# A minibinder at the sheet edge of a universal stress protein

The surface covered by the binder consisted of an exposed β-strand and the helices beside it, on a universal stress protein from a Candidatus Bathyarchaeota archaeon. The 67-residue minibinder paired its second strand with that edge and laid its helix against one of the target's. All structures and outcomes described here were computed, not measured.

Target sequence: MFNKITAALDGSESSIKALQYAAHLANQDKAELQIISVIEPLSAAYAGGSTSAYNEVHLEVTKQQYQKIQQEQTTKLTKQYPDLKITTIIREGRPSTEISQAAEDSDLIVIGHRGHGGILSWMLGSVAKQIVDNCTASVLIIKNPDYCNA

Starting binder: QRFRIIRFVAYAYDEDGDEDEVGLEATLYSPEDISDEEIRRYERLLFSGAEVFGLDPERLRPRIEER

Folding the sequences together gives this model.
Amino acid sequence: MFNKITAALDGSESSIKALQYAAHLANQDKAELQIISVIEPLSAAYAGGSTSAYNEVHLEVTKQQYQKIQQEQTTKLTKQYPDLKITTIIREGRPSTEISQAAEDSDLIVIGHRGHGGILSWMLGSVAKQIVDNCTASVLIIKNPDYCNA
Amino acid sequence: QRFRIIRFVAYAYDEDGDEDEVGLEATLYSPEDISDEEIRRYERLLFSGAEVFGLDPERLRPRIEER
Repeated sequence: MFNKITAALDGSESSIKALQYAAHLANQDKAELQIISVIEPLSAAYAGGSTSAYNEVHLEVTKQQYQKIQQEQTTKLTKQYPDLKITTIIREGRPSTEISQAAEDSDLIVIGHRGHGGILSWMLGSVAKQIVDNCTASVLIIKNPDYCNA
Repeated sequence: QRFRIIRFVAYAYDEDGDEDEVGLEATLYSPEDISDEEIRRYERLLFSGAEVFGLDPERLRPRIEER
């Protein structure tokens, strides 16, 4: 029986489908659903010489985009599951680190197989193992066949 | 190791009864002490959510594979 589920959302269709599964699971157990989006800071090479000011604009624009995506999804999920308790957070940093930290009090972490910058592709081995080794959360990876040509 | 890797796969098949390769797939990384009852719960939830991917639950054939 789940009490709290964390789902990662980056706006990709894969992450949106995984979020829909997470909401379905949370509704079945009357668990809380936490939606997390993680902003990766720009590298110095990408940002050029004025990295601090450029990064602040990048972080703010990206934060606004994730806020919009999270609001759209929360609105849809609340209509579909009126009693579901949904919280949203946006973190800055390495996705594996920030998701693991945000989900320390969650029973389950749900992620999609693909994401916009590869956030999902690098999580399969190291983050899942770290979470299982160091805490009680399980990791569920949802794979949509339409997005997998392997 | 210190975890179990359990793959839930539901094979979709077409109207002629031919099995497609994969209709729905989820992989669970879980602590070693997950019970068989909990594993069956994940399987049931995977099927009840099949419509999220536009799949007909009646045309899915489930399979649990452990690594």

Each mutant was made from, and compared with, the best design so far, called the incumbent. Mutated residues always belong to the binder.

## The paired strand and its neighbouring helix

Histidine was put in place of Tyr29, glutamate in place of Pro31 and histidine in place of Leu45. On the target, Tyr29 had touched Ala128 and Ile141 and paired with Val139, Pro31 had met Val132, and Leu45 had met Leu25 and Gln28. The predicted outcome for binding was a decline. Glu31 found no steady partner, both histidines formed new hydrogen bonds, and the strand pairing slipped by two residues, which probably outweighed those gains.

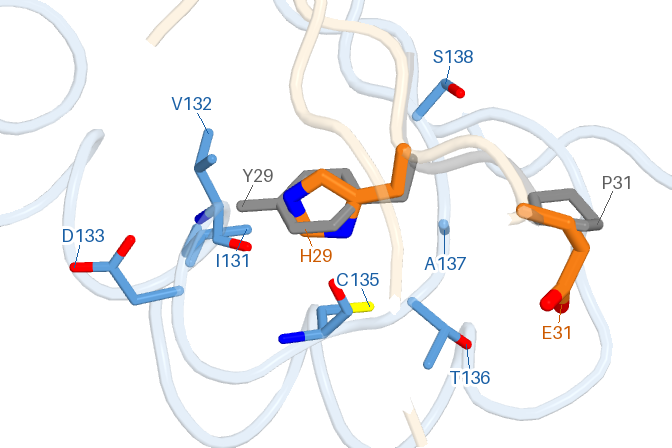
Tyr29 to histidine and Pro31 to glutamate near target Val132 and Ser138, with the old binder overlaid on the new pose (old side chains gray, new orange, target blue). Throughout, dashed lines are the polar contacts of just the one model drawn; the text goes by what most predictions agree on, which may be fewer bonds.

The next mutant had lysine in place of Arg2, aspartate in place of Gly23 and alanine in place of Val52. Only Val52 had been well engaged, with target Lys17, Gln20 and Tyr21. The variant was computed to be affinity-neutral. Ala52 lost those contacts, suggesting that they were dispensable or offset elsewhere.

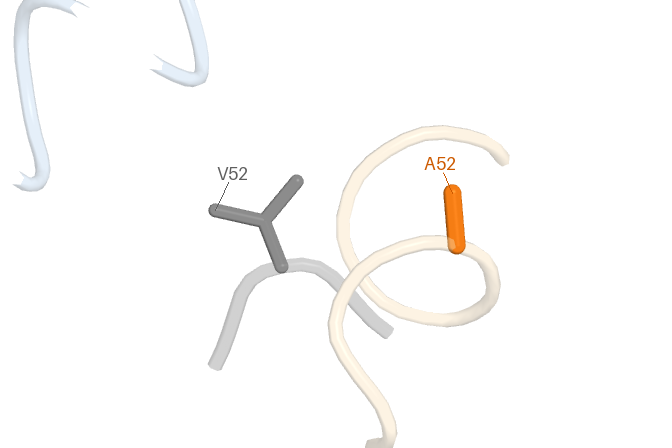
Val52 to alanine, with the old binder overlaid on the new pose.

Methionines in place of Gly23 and Leu24, strand residues that grazed target Pro145, were evaluated next. The resulting binder was modelled to be as tight as the incumbent. Neither methionine found a firm contact, consistent with peripheral sites.

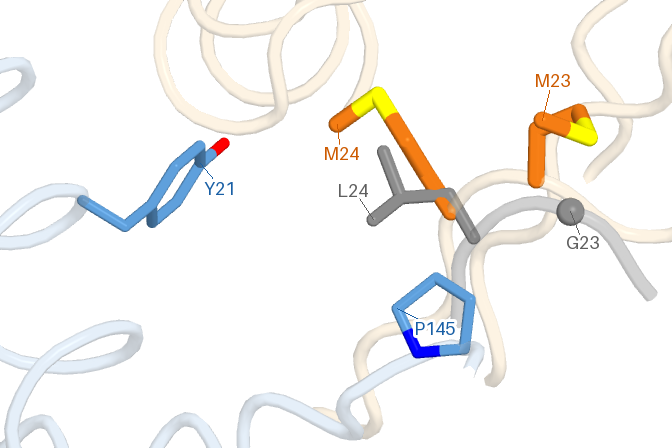
Methionines at 23 and 24, with target Tyr21 and Pro145.

Histidine replaced Arg2, tryptophan Tyr42 and isoleucine Gly49. In the helix, Tyr42 had rested on target Phe2 and Leu108, and Gly49 had skimmed target Tyr21 and His24. These mutations lowered predicted affinity. Trp42 additionally reached target Leu140 and Ile49 pressed on target Tyr21, but hydrogen bonds were lost elsewhere, perhaps because the added bulk disturbed the fit.

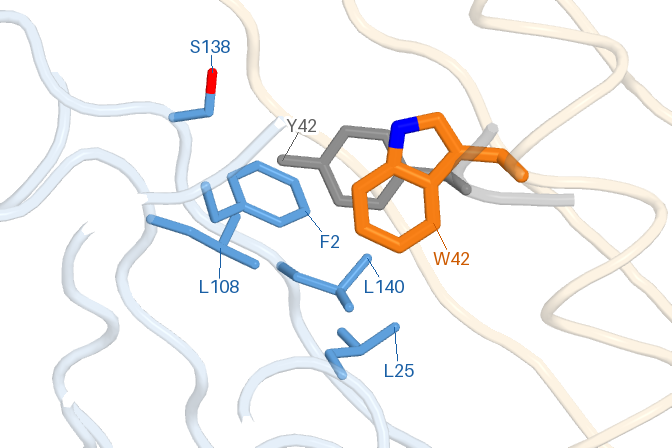
Tyr42 to tryptophan among target Phe2, Leu108 and Leu140.

## The nonpolar middle of the interface

Tyrosine was put in place of Leu24, glutamate in place of Ala26 and tryptophan in place of Tyr29. Ala26 had faced target Leu140, and Tyr29 target Ala128 and Ile141. The outcome was a steep decline in predicted binding. No reliable complex emerged, so the cause was uncertain, though burying a charge against leucine is usually costly.

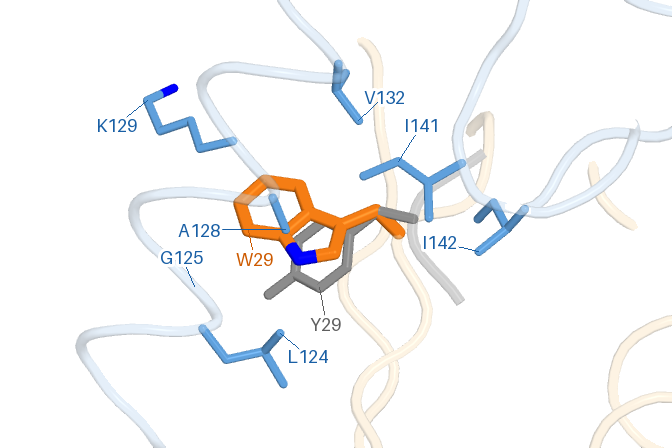
Tyr29 to tryptophan near target Ala128 and Ile141.

Another mutant carried serine in place of Leu28, lysine in place of Tyr42 and alanine in place of Leu45. Together the old residues had covered target Leu140, Phe2, Leu108, Leu25 and Gln28. The variant was predicted to be strongly affinity-reducing. It could not be placed with confidence, plausibly because so much nonpolar surface disappeared at once.

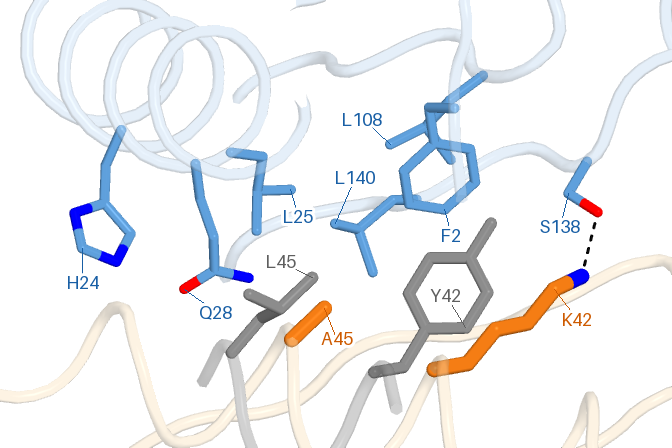
Leu45 to alanine and Tyr42 to lysine, with target Phe2, Leu25 and Leu108.

Next came alanine in place of both Leu24 and Gly49, which had made only glancing contacts, and aspartate in place of Tyr29, which had lain over target Ala128 and Ile141. The result was a far looser predicted binder than the incumbent. Its position was unresolved; a short carboxylate probably suited that nonpolar patch poorly.

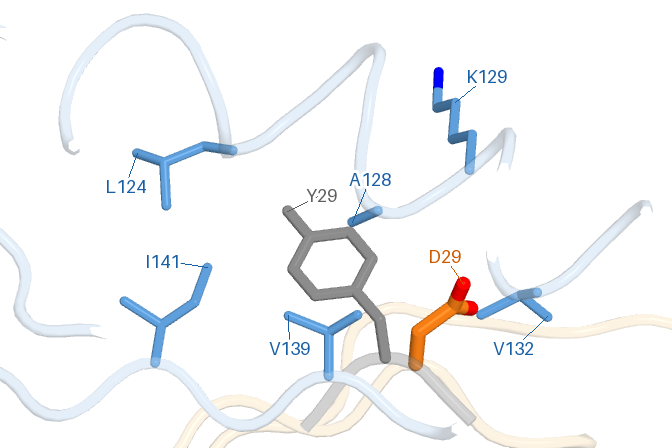
Tyr29 to aspartate, overlaid on the earlier pose near target Ala128 and Ile141.

Leucine replaced Phe3, a loop residue against target Lys129 and Val132, and glutamate replaced Leu46, a helix residue against target Tyr21. The pair sharply lowered computed affinity. No dependable arrangement was found. A partly buried charge at 46 was a plausible cause, although neither mutation was tested alone.

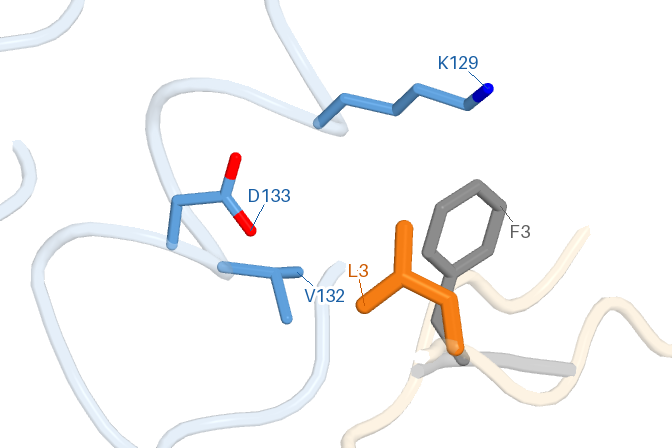
Phe3 to leucine beside target Lys129, Val132 and Asp133.

Alanine was put in place of Gly23, phenylalanine in place of Tyr42 and serine in place of Ala50. Only Tyr42 had held firm contacts, with target Phe2 and Leu108. Predicted binding was essentially unchanged. Phe42 kept both partners, implying that the ring mattered more than its hydroxyl.

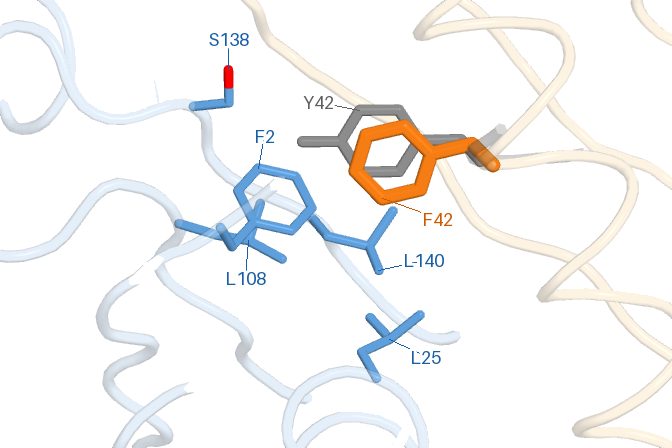
Tyr42 to phenylalanine beside target Phe2 and Leu108.

## The amino-terminal loop and the helix face

The following mutant had arginine in place of Phe3, isoleucine in place of the peripheral Leu24 and alanine in place of Leu45. Phe3 had touched target Lys129 and Val132, and Leu45 target Leu25 and Gln28. The combination was modelled as affinity-neutral. Arg3 hydrogen-bonded to the target backbone at Val132, Cys135 and Ala137, while Ala45 still touched target Leu25. Apparently neither large hydrophobic side chain was essential.

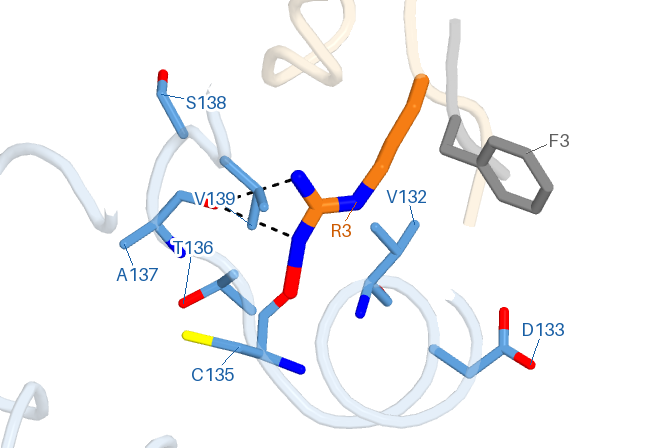
Phe3 to arginine near target Val132, Cys135 and Ala137.

Lysine in place of Ala26 was evaluated with alanines in place of Arg41 and Ser48. On the target, Ala26 had touched Leu140, Arg41 had formed a salt bridge with Asp29, and Ser48 a hydrogen bond with His24. This binder was expected to be far looser than the incumbent. It had no trustworthy placement; the charge at 26, the missing polar groups, or both could have been responsible.

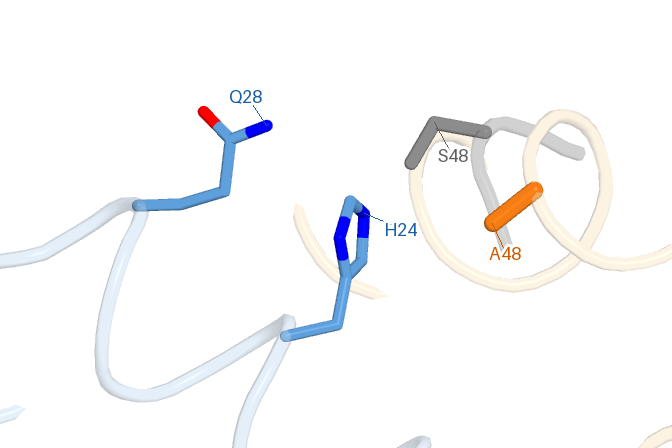
Ser48 to alanine, overlaid on the earlier pose near target His24 and Gln28.

Alanine replaced Ser30, which had hydrogen-bonded to target Ser138, and isoleucine replaced Val52, which had met target Lys17, Gln20 and Tyr21. The pair raised predicted affinity, and both mutations were carried forward. Ala30 gave up its hydrogen bond, but Ile52 kept valine's partners and reached target His24. Its extra carbon may have improved packing between the helices.

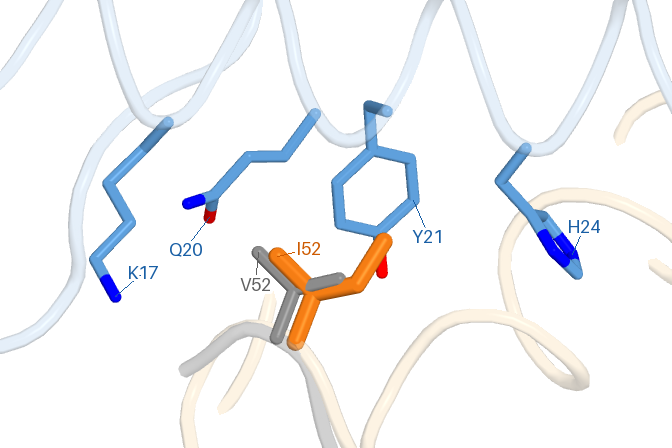
Val52 to isoleucine among target Lys17, Gln20, Tyr21 and His24.

Isoleucines were put in place of Val9 and Pro62, strand residues without steady target contact, and serine in place of Leu45, which had leaned on target Leu25 and Gln28. The predicted outcome was a large improvement, and this mutant became the incumbent. Ser45 hydrogen-bonded to target Gln28 and made backbone hydrogen bonds with target Tyr21 and His24. A small polar residue may have seated the helix better. The isoleucines stayed off the interface but could have helped the binder's own fold.

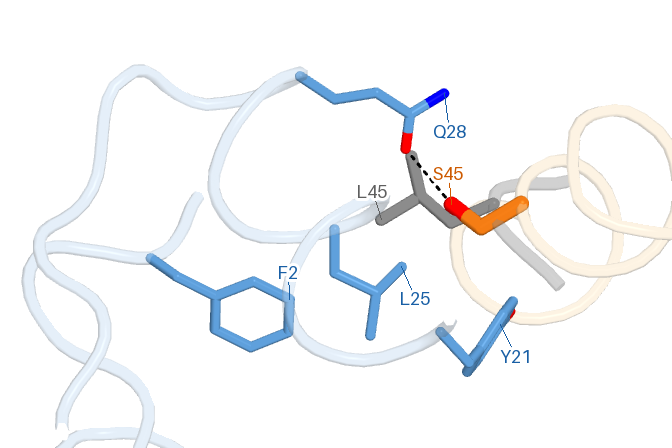
Leu45 to serine near target Tyr21, Leu25 and Gln28.

## The ends of the paired strand

A further mutant had proline in place of Glu19, arginine in place of Glu21 and glutamine in place of Arg67. None of the old residues had steadily touched the target. The variant was computed to be affinity-enhancing, and all three mutations were kept. Only Arg21 reached the target, forming a salt bridge with its Asp146, so charge complementarity was the likeliest explanation.

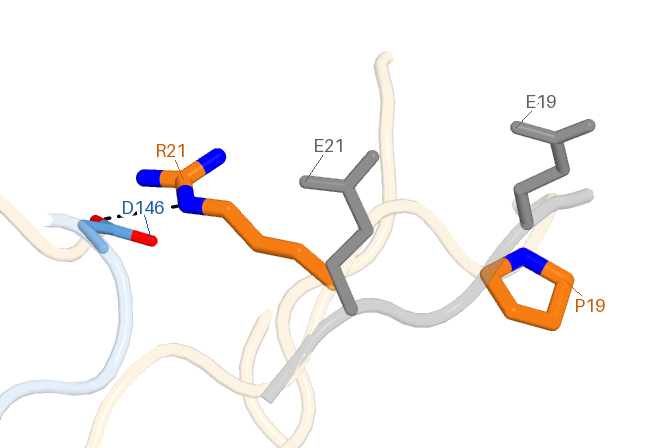
Glu21 to arginine and Glu19 to proline, with target Asp146.

Tyrosine in place of Gly23 was evaluated with histidine in place of Pro31. Gly23 had brushed target Asn144 and Pro145, and Pro31 target Thr136 and Ser138. The resulting binder was modelled as looser than the incumbent. Both new residues remained marginal, and the contacts did not explain the decline.

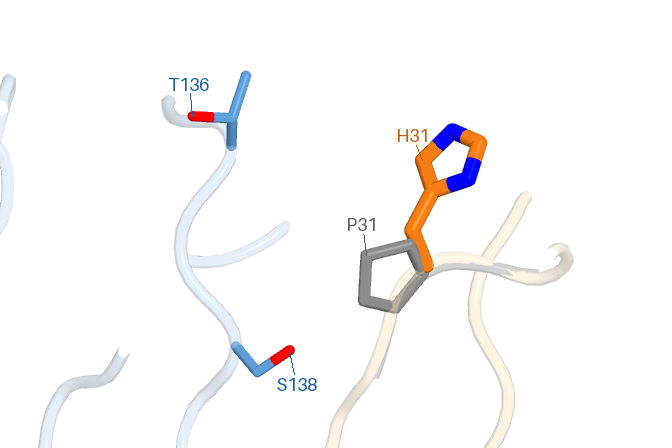
Pro31 to histidine beside target Thr136 and Ser138.

## Around the target's Tyr21

Phenylalanine replaced the lightly engaged Gln1, aspartate Glu25 and glutamine Phe53. Glu25 had paired with the backbone of target Lys143, and Phe53 had nestled among target Lys17, Tyr21 and Ile142. These mutations greatly lowered expected affinity. Phe1 found no steady partner and Asp25 preserved the pairing, whereas Gln53 gained a hydrogen bond to target Gln20 but retained only Tyr21 of its former partners. Losing the ring probably cost the most.

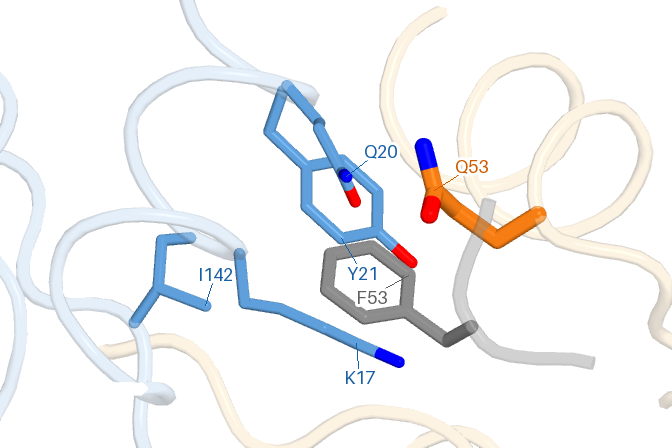
Phe53 to glutamine among target Lys17, Gln20, Tyr21 and Ile142.

Histidine was put in place of Tyr29, tyrosine in place of Arg41 and valine in place of Leu46. On the target, Tyr29 had covered Ala128 and Ile141, Arg41 had engaged Met1 and Asp29, and Leu46 had lain against Tyr21. Predicted binding declined steeply. His29 lost target Ile141, Tyr41 exchanged the salt bridge for a hydrogen bond, and Val46 no longer packed against target Tyr21. Each loss may have contributed.

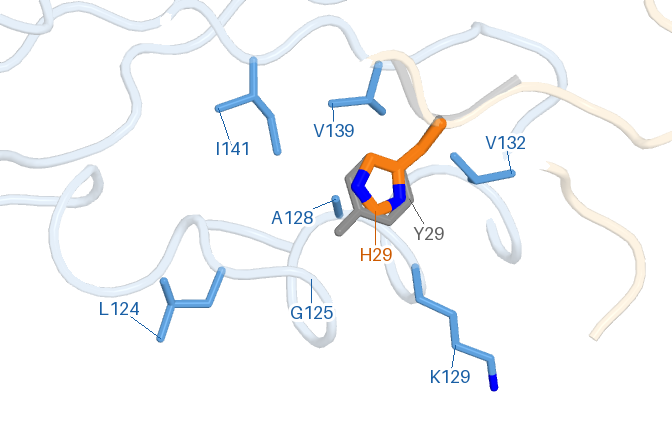
Tyr29 to histidine near target Ala128, Val139 and Ile141.

## The interface as a whole

The best design carried Ile9, Pro19, Arg21, Ala30, Ser45, Ile52, Ile62 and Gln67. Its interface was confidently modelled, and its predicted binding was far better than that of the start.

Final binder: QRFRIIRFIAYAYDEDGDPDRVGLEATLYAPEDISDEEIRRYERSLFSGAEIFGLDPERLRIRIEEQ

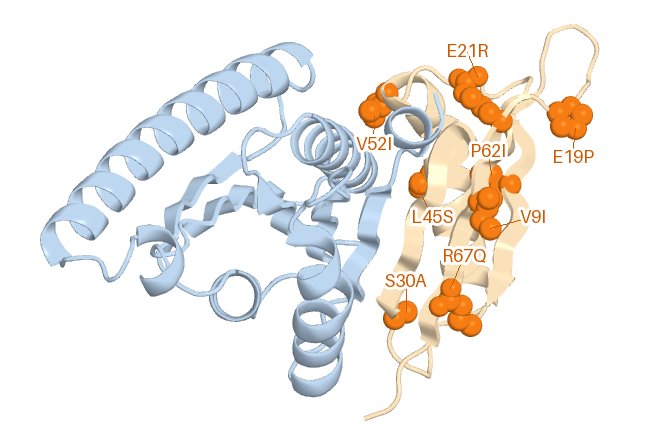
The final complex, with the target pale blue, the binder pale orange and the mutated side chains as orange spheres.

Because mutations came in groups, the preferences of single positions remain inferences. The predictions favored a strand held in register, with binder residues 25, 27 and 29 paired to the backbone of target Lys143, Ile141 and Val139. Around it they favored nonpolar packing from the binder: leucine at 28 and 46, tyrosine at 29, tyrosine or phenylalanine at 42, isoleucine at 52 and phenylalanine at 53. Toward the rim they favored serines at 45 and 48, facing target Gln28 and His24, and arginines at 21 and 41, facing target Asp146 and Asp29.

Binder positions 23 and 24 accepted several side chains, and position 3 accepted arginine. The mutants that the predictions disfavored included those that put charge at 26, 42 or 46, enlarged Gly49, shortened Leu46, or replaced Tyr29, Arg41 or Phe53.